# Designing a minibinder against a Ruminococcus 4'-phosphopantetheinyl transferase

The target is a 4'-phosphopantetheinyl transferase family protein from Ruminococcus sp.

Target sequence: MKDELILYLLRTAEDNIPPGLADCIWMLSKERRRRAERFRHEKDRISSLMTALLARCIISDELGVPAPEILFGRGRYGKPFVKGAEDFHFSVSHTGRTSVFISDGMPIGVDAEEADRDVSDFEGMAERSFSEAELAALEESSDKRQEFLRIWTHKEALVKMKGTGLNVLLKNEDSKSASENIF

Starting binder: MEEKASREEAKEILKELREVIKEKKDGDPATRGNIIARVAILLYRLFSKGSPEVLKEVVEKVKELLKKLGLELEVTIKGNIIKIRVRRIERRR

This is the structural model for those sequences.
Amino acid sequence: MKDELILYLLRTAEDNIPPGLADCIWMLSKERRRRAERFRHEKDRISSLMTALLARCIISDELGVPAPEILFGRGRYGKPFVKGAEDFHFSVSHTGRTSVFISDGMPIGVDAEEADRDVSDFEGMAERSFSEAELAALEESSDKRQEFLRIWTHKEALVKMKGTGLNVLLKNEDSKSASENIF
Amino acid sequence: MEEKASREEAKEILKELREVIKEKKDGDPATRGNIIARVAILLYRLFSKGSPEVLKEVVEKVKELLKKLGLELEVTIKGNIIKIRVRRIERRR
């Protein structure tokens, strides 16, 4: 397995499934399709399906396995892995209209978040989760909300890398007026 | 105005890359991983803002610097997808 970091980003221009992509949904497992249907908002459902299809296409290209034939397992905390490809590590995330896929020969994680996310209780979350050094950095920051999101997203990416699961994903996105997406 | 902000951000990351090269901090996986992530975020922002001339210019500069760190950068754009591939330049593995 090559030591190769690969990052794919997809940004959709529309809130609907493109017709050609809709024809590819059959490649997803019944569980994956049912999970997507539990989203309340159509845009979230579409983003979830797009991320799943993107992942299959990328893994197919990287491993040389036909996309419908890729078999996924799940680790102890629900992190997906490709059965039969133990040296291929990947992580996916999505937020808004952006889907992210990252892979490497070593364990790797990614977390994506919109810059305007409302994290009204970030101080409580920090008290429960941050180290003393991280809390000091938060206290000294001139923009505490943004510093919280930076630290939180980094910690979540590290958790995904180890395959241990916190289901609370907080995606770092700078809420500055520029509407920028940040990892 | 957004183009100015993007160029300033690019300059900061390029400066940081040059400092890493100058100090010869190669071989540290954590340092390499952090640099790659910051480069990917920069390129994604440039792609998302629709600044193709700035993106092209920055990609060429970053590619050159990463090569000095033993890393090869490939960037491919197809419609709404940007693929950023970073690999180690293999000598014998």
């Amino acid at each position: 397995m090559k030591d190769e970091l690969i990052l794919y980003l997809l940004r959709t221009a529309e809130d609907n499934i493109p017709p050609g992509l809709a024809d590819c949904i059959w490649m997803l497992s019944k569980e994956r399709r049912r999970r997507a249907e539990r989203f309340r908002h159509e845009k979230d459902r579409i983003s979830s399906l797009m991320t799943a299809l993107l992942a299959r296409c990328i893994i197919s290209d990287e491993l040389g396995v036909p996309a419908p034939e890729i078999l996924f397992g799940r680790g102890r905390y629900g992190k997906p892995f490709v059965k039969g490809a133990e040296d291929f590590h990947f992580s996916v995330s999505h937020t808004g209209r952006t889907s992210v896929f990252i892979s490497d020969g070593m364990p790797i994680g990614v977390d994506a978040e919109e810059a305007d996310r409302d994290v009204s209780d970030f101080e409580g979350m920090a008290e429960r989760s941050f180290s003393e050094a991280e809390l000091a950095a938060l206290e000294e920051s001139s923009d505490k909300r943004q510093e919280f999101l930076r630290i939180w997203t980094h910690k979540e990416a590290l958790v995904k890398m180890k395959g241990t699961g916190l289901n609370v994903l907080l995606k770092n996105e700078d809420s500055k007026s520029a509407s920028e997406n940040i990892f | 105005m957004e183009e100015k902000a993007s160029r300033e951000e690019a300059k900061e990351i390029l400066k940081e890359l040059r400092e890493v090269i100058k100090e010869k901090k190669d071989g540290d996986p954590a340092t390499r991983g952090n640099i790659i992530a910051r480069v990917a975020i920069l390129l994604y922002r440039l792609f998302s803002k629709g600044s193709p001339e700035v993106l092209k210019e920055v990609v060429e500069k970053v590619k050159e610097l990463l090569k000095k760190l033993g890393l090869e950068l490939e960037v491919t754009i197809k419609g709404n997808i940007i693929k950023i591939r970073v690999r180690r330049i293999e000598r014998r593995r």

Every structure and outcome here is a computed prediction, and none rests on a binding measurement.

## The binder's second strand and a nearby loop

The starting binder is our incumbent, the best design so far. What does K83Y, in its second strand, do to target engagement?

Result: Engagement is predicted to weaken. Neither Lys83 nor Tyr83 yields a reliably docked model, so contacts cannot explain the decline. We keep lysine.

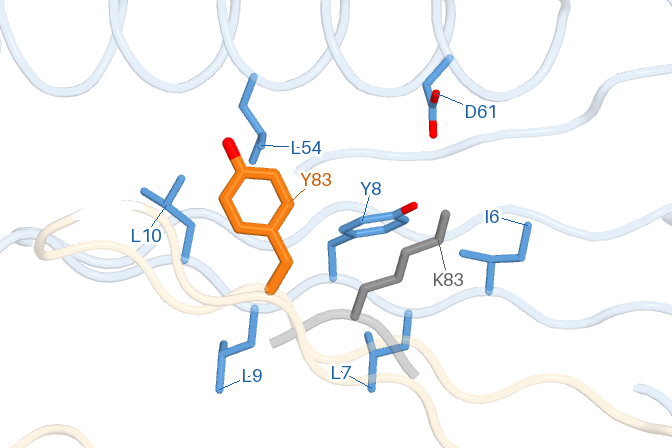
K83Y near target Ile6, Leu7, Tyr8, Leu9 and Leu10, with the old side chain gray, the new one orange and target residues blue. Each close-up shows one of several predicted models, with close polar atoms joined by dashes; the discussion ignores those that don't recur across predictions.

Is R85Y, two residues along, a neutral change for binding?

Result: No, it is predicted to be detrimental. An aromatic ring replaces a flexible, positively charged side chain, but with both placements uncertain we cannot point to a lost interaction.

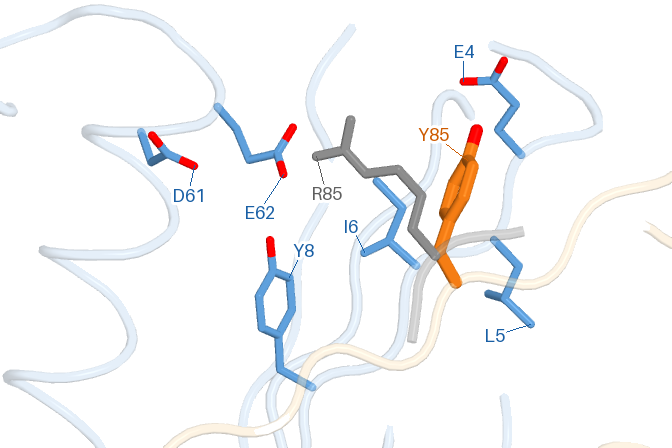
R85Y with target Glu4, Ile6, Tyr8, Asp61 and Glu62.

Weaker or stronger: the binder with R85L instead?

Result: Neither, by prediction, and docking remains unresolved. Leucine also removes the charge, so charge loss alone seems unable to explain the tyrosine result. Arg85 stays.

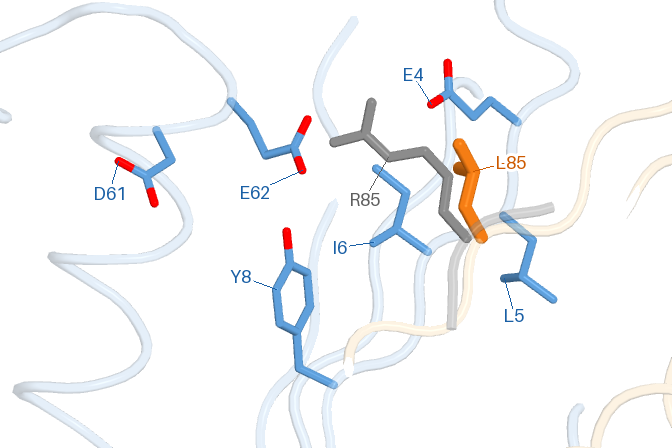
R85L with target Glu4, Ile6, Tyr8, Asp61 and Glu62.

How does engagement respond to N80H, in the loop before this strand?

Result: It probably does not change. His80 makes a backbone-to-backbone hydrogen bond with target Arg11, whereas the incumbent has no dependable placement. Such a bond does not call for histidine in particular, and we keep Asn80.

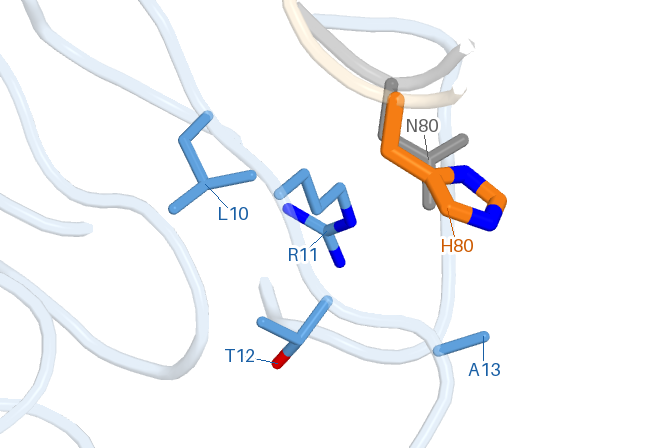
N80H with target Leu10, Arg11, Thr12 and Ala13.

## The second helix and the binder's tail

Is R45K, in the second helix, neutral as far as binding goes?

Result: Yes, it is predicted to be neutral. One long, positive side chain replaces another, and neither design settles convincingly on the target. The incumbent stands.

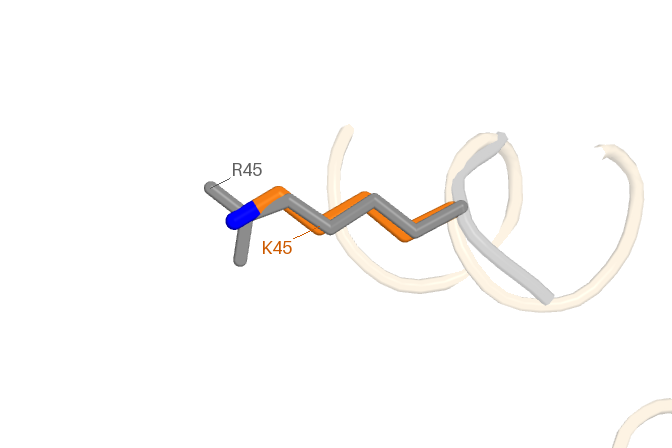
R45K, with the parent binder overlaid on the variant's pose and no target residue close enough to draw.

Does the neighboring mutation Y44D make a weaker or a stronger binder?

Result: A far stronger one, in the prediction. With Tyr44 the binder has no well-defined position. With Asp44 it docks, and the aspartate lies against target Leu9 and Arg11, forming a salt bridge with the arginine.

A short, negative side chain complements arginine's positive charge in a way tyrosine cannot, and that pairing plausibly anchors the helix. Removing the bulky ring may also help, though this mutation cannot separate the two effects. The Y44D variant becomes the incumbent.

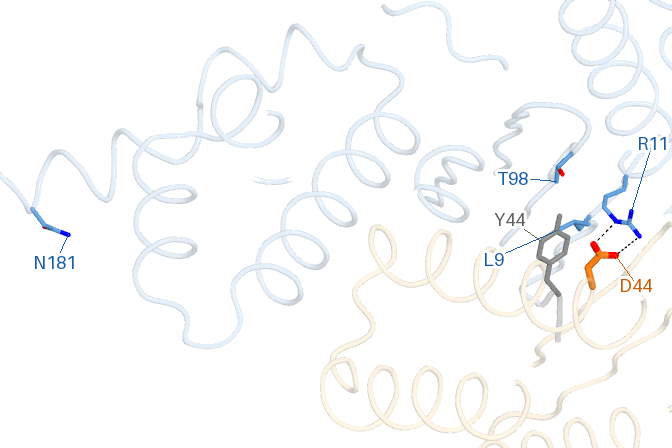
Y44D with target Leu9, Arg11, Thr98 and Asn181.

What follows for engagement if we add A37L, two turns back along the helix?

Result: Probably weaker engagement. Ala37 grazes target Leu7, Val110 and Ala115, while Leu37 holds no consistent contact and the binder shifts. Binder Ala40 now meets target Leu7 and binder Arg85 pairs with target Glu62, but binder Ile41 loses target Ala115 and Asp116. These nonpolar neighbors might seem to invite leucine, yet there may be room for little more than a methyl group.

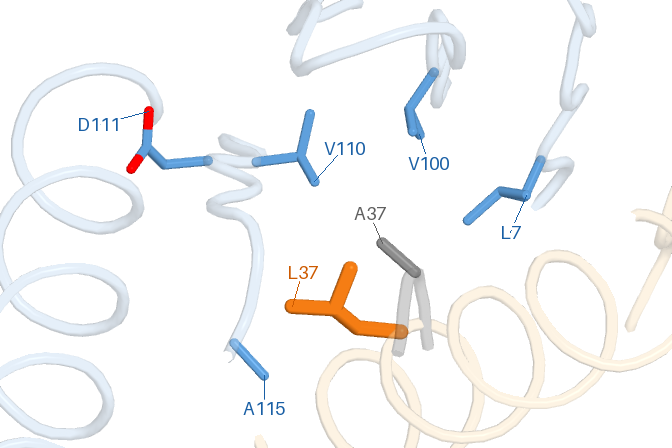
A37L with target Leu7, Val100, Val110, Asp111 and Ala115.

Is the polar alternative, A37N, a neutral change?

Result: No, it is expected to be detrimental. Asn37 also gives up alanine's light contacts, and the pose moves. Binder Ile84 gains contact with target Leu7, but binder Ile36, Ala40 and Ile41 part from target Leu7, Leu9 and Ala115, respectively. Since a polar and a nonpolar replacement both do worse, size is the likeliest shared problem. Ala37 stays.

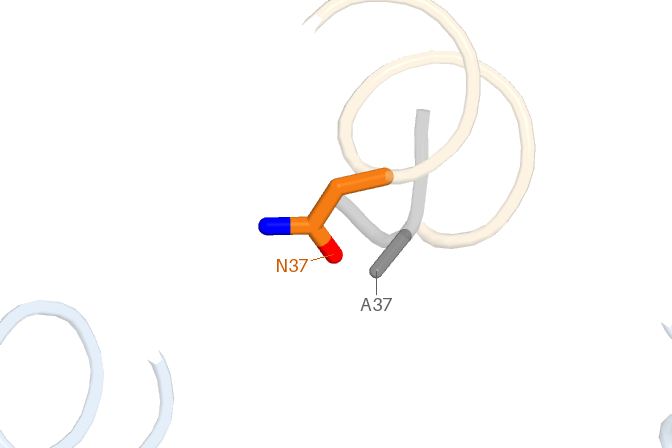
A37N, with the parent binder overlaid on the variant's pose and no target residue within drawing range.

Weaker or stronger: the binder with R91E, a charge reversal in its tail?

Result: Neither, according to the model. Residue 91 has no lasting contact with the target in either form. The pose shifts and binder Glu90 approaches the similarly charged target Asp3, with no evident net cost. We retain Arg91.

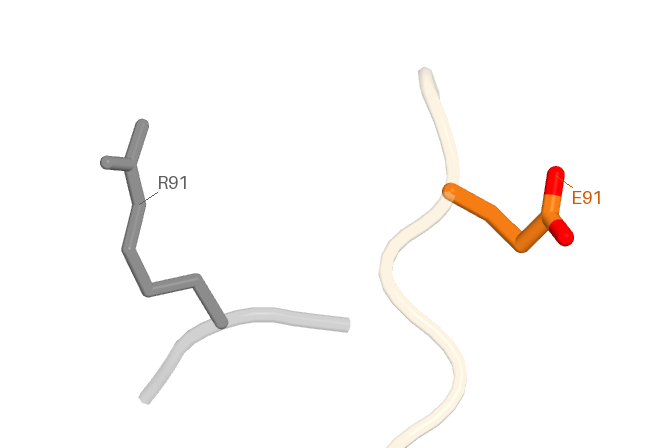
R91E, with the parent binder superimposed on the variant's pose and no target residue near enough to show.

Back in the second helix, what do you expect of R38F for engagement?

Result: Probably weaker engagement. Arg38 brushes target Glu114, Ala115 and Thr153, and Phe38 maintains none of those contacts. As the binder shifts, its Ala40 leaves target Leu9 and its Ile41 leaves target Ala115 and Asp116. A flexible, positive side chain may suit this partly acidic patch better than a rigid ring, although no salt bridge is seen. Arg38 stays.

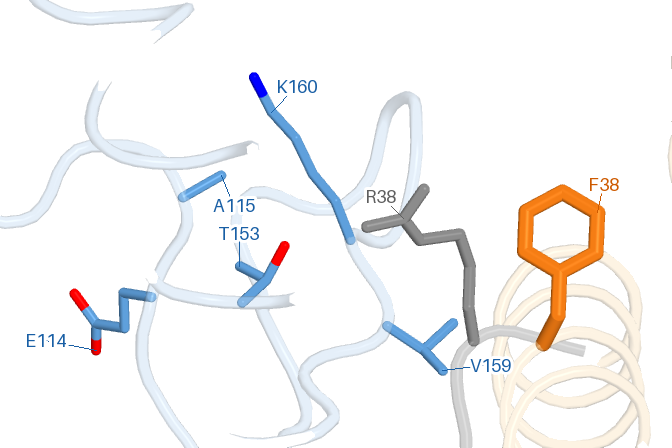
R38F with target Glu114, Ala115, Thr153, Val159 and Lys160.

## The strand and the loop between the helices

Is K83W, in the second strand, neutral for binding?

Result: No, it is predicted to be severely detrimental. In the incumbent, Lys83 rests against target Tyr8 and hydrogen-bonds to it. With Trp83, the binder no longer docks reliably at all. Lysine offers a slender chain for packing and a polar tip for bonding. Together with the earlier tyrosine result, this suggests that bulky aromatics are poor substitutes here, and we keep lysine.

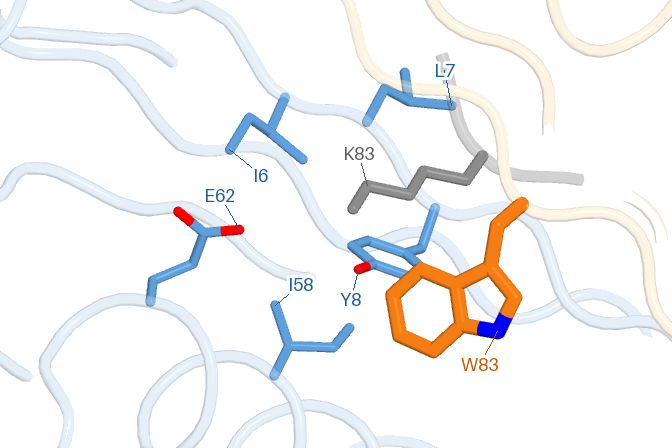
K83W, with the variant overlaid on the earlier design's pose, beside target Ile6, Leu7, Tyr8, Ile58 and Glu62.

Weaker or stronger: the binder with G27L, in the loop between its first two helices?

Result: Stronger, as modelled. Neither Gly27 nor Leu27 keeps in touch with the target, and the only change at the interface is that binder Asn80 stops packing against target Arg11. The contacts therefore do not explain the gain. Replacing glycine might restrain the loop, but that is conjecture. The incumbent now carries Y44D+G27L.

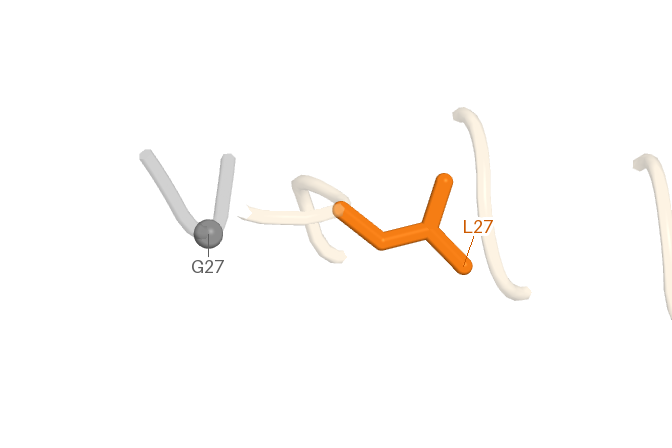
G27L, with the parent binder overlaid on the variant's pose and no target residue close enough to draw.

## The two helices

What is the consequence of I36W, in the second helix, for engagement?

Result: Probably stronger engagement. Ile36 sits against target Leu5 and Leu7, whereas Trp36 keeps only Leu5, and the binder repositions. Binder Lys24 gains a salt bridge with target Asp104 and contact with target Met106, while binder Pro29 meets target Pro107. In exchange, binder Arg32 loses its salt bridge with target Asp3 and its contact with Leu5, and binder Arg87 stops packing against target Glu4.

The broad indole ring suits a leucine neighbor, but the benefit may come mostly from the new pose, which brings the binder against the target's Asp104 to Pro107 stretch. The incumbent becomes Y44D+G27L+I36W.

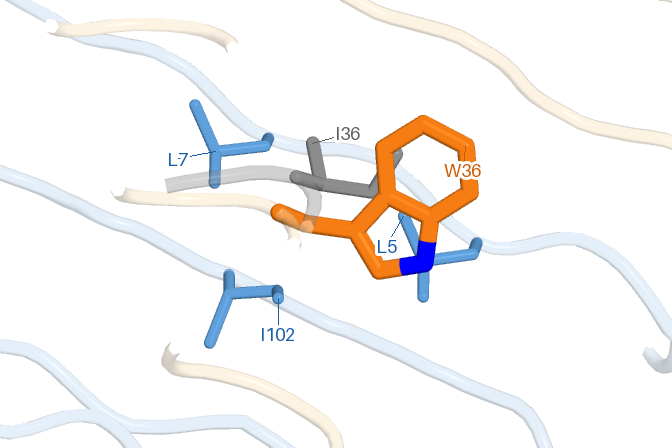
I36W, with the parent binder overlaid on the variant's pose, beside target Leu5, Leu7 and Ile102.

Is R38V, in the same helix, a neutral change?

Result: No, it is predicted to be highly detrimental. Arg38 lies against target Ala115 in the incumbent. Val38 finds no stable partner, and the binder adopts a different pose. Valine and phenylalanine differ in size but both lack arginine's charge and flexible reach, which may be what this site needs. Arg38 stays.

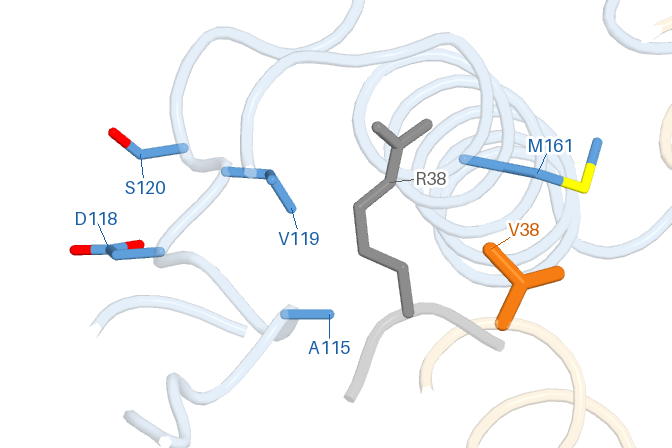
R38V with target Ala115, Asp118, Val119, Ser120 and Met161.

Weaker or stronger: the binder with A5E, in its first helix?

Result: Neither is predicted. Alanine and glutamate both stay out of regular contact with the target, so the added charge presumably has little to act on. We keep Ala5.

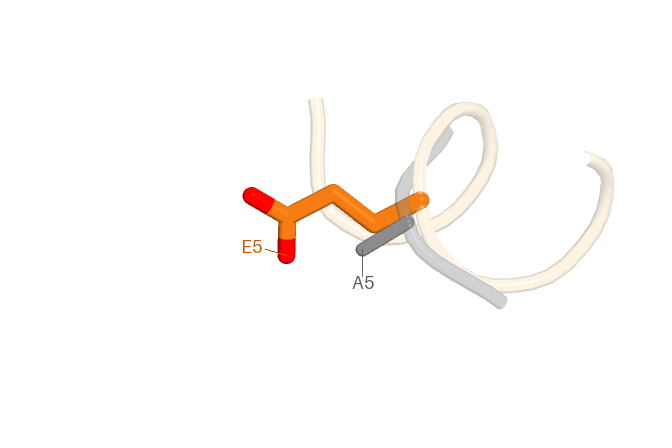
A5E, with the parent binder superimposed on the variant's pose and no target residue near enough to show.

## What the target asks of a binder

The best design overall is Y44D+G27L+I36W. It is predicted to bind far better than the starting binder, with a confidently modelled interface.

Final binder: MEEKASREEAKEILKELREVIKEKKDLDPATRGNIWARVAILLDRLFSKGSPEVLKEVVEKVKELLKKLGLELEVTIKGNIIKIRVRRIERRR

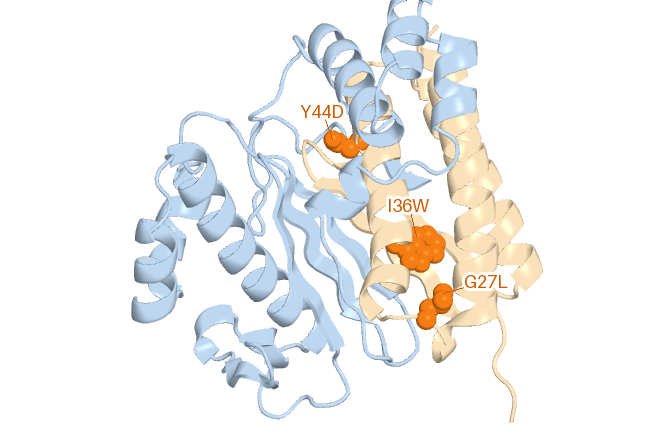
The whole final complex, with the target pale blue, the binder pale orange and side chains that differ from the start as orange spheres.

The predictions favor a binder that pairs a strand with the target's own. The backbones of binder Asn80, Ile82, Ile84 and Val86 hydrogen-bond to target Arg11, Leu9, Leu7 and Leu5, respectively. Binder Lys83 engages target Tyr8, and binder Arg85, Arg87 and Arg88 meet the target's acidic Glu62, Glu4 and Asp3, though the value of those salt bridges is untested in this pose.

Along the second helix, the models favor a short acid at position 44 facing target Arg11, the mutation with the largest predicted gain. They also prefer tryptophan at 36 against target Leu5, small alanine at 37 and long, positive arginine at 38, while binder Ala40 and Ile41 cover target Leu9, Ala115 and Asp116. Binder Lys24 and Arg32 supply positive charge to target Asp104, and leucine at 27 helps without a lasting target contact.

The predictions argue against aromatics at 83, tyrosine at 44 or 85, larger side chains at 37, and nonpolar replacements at 38.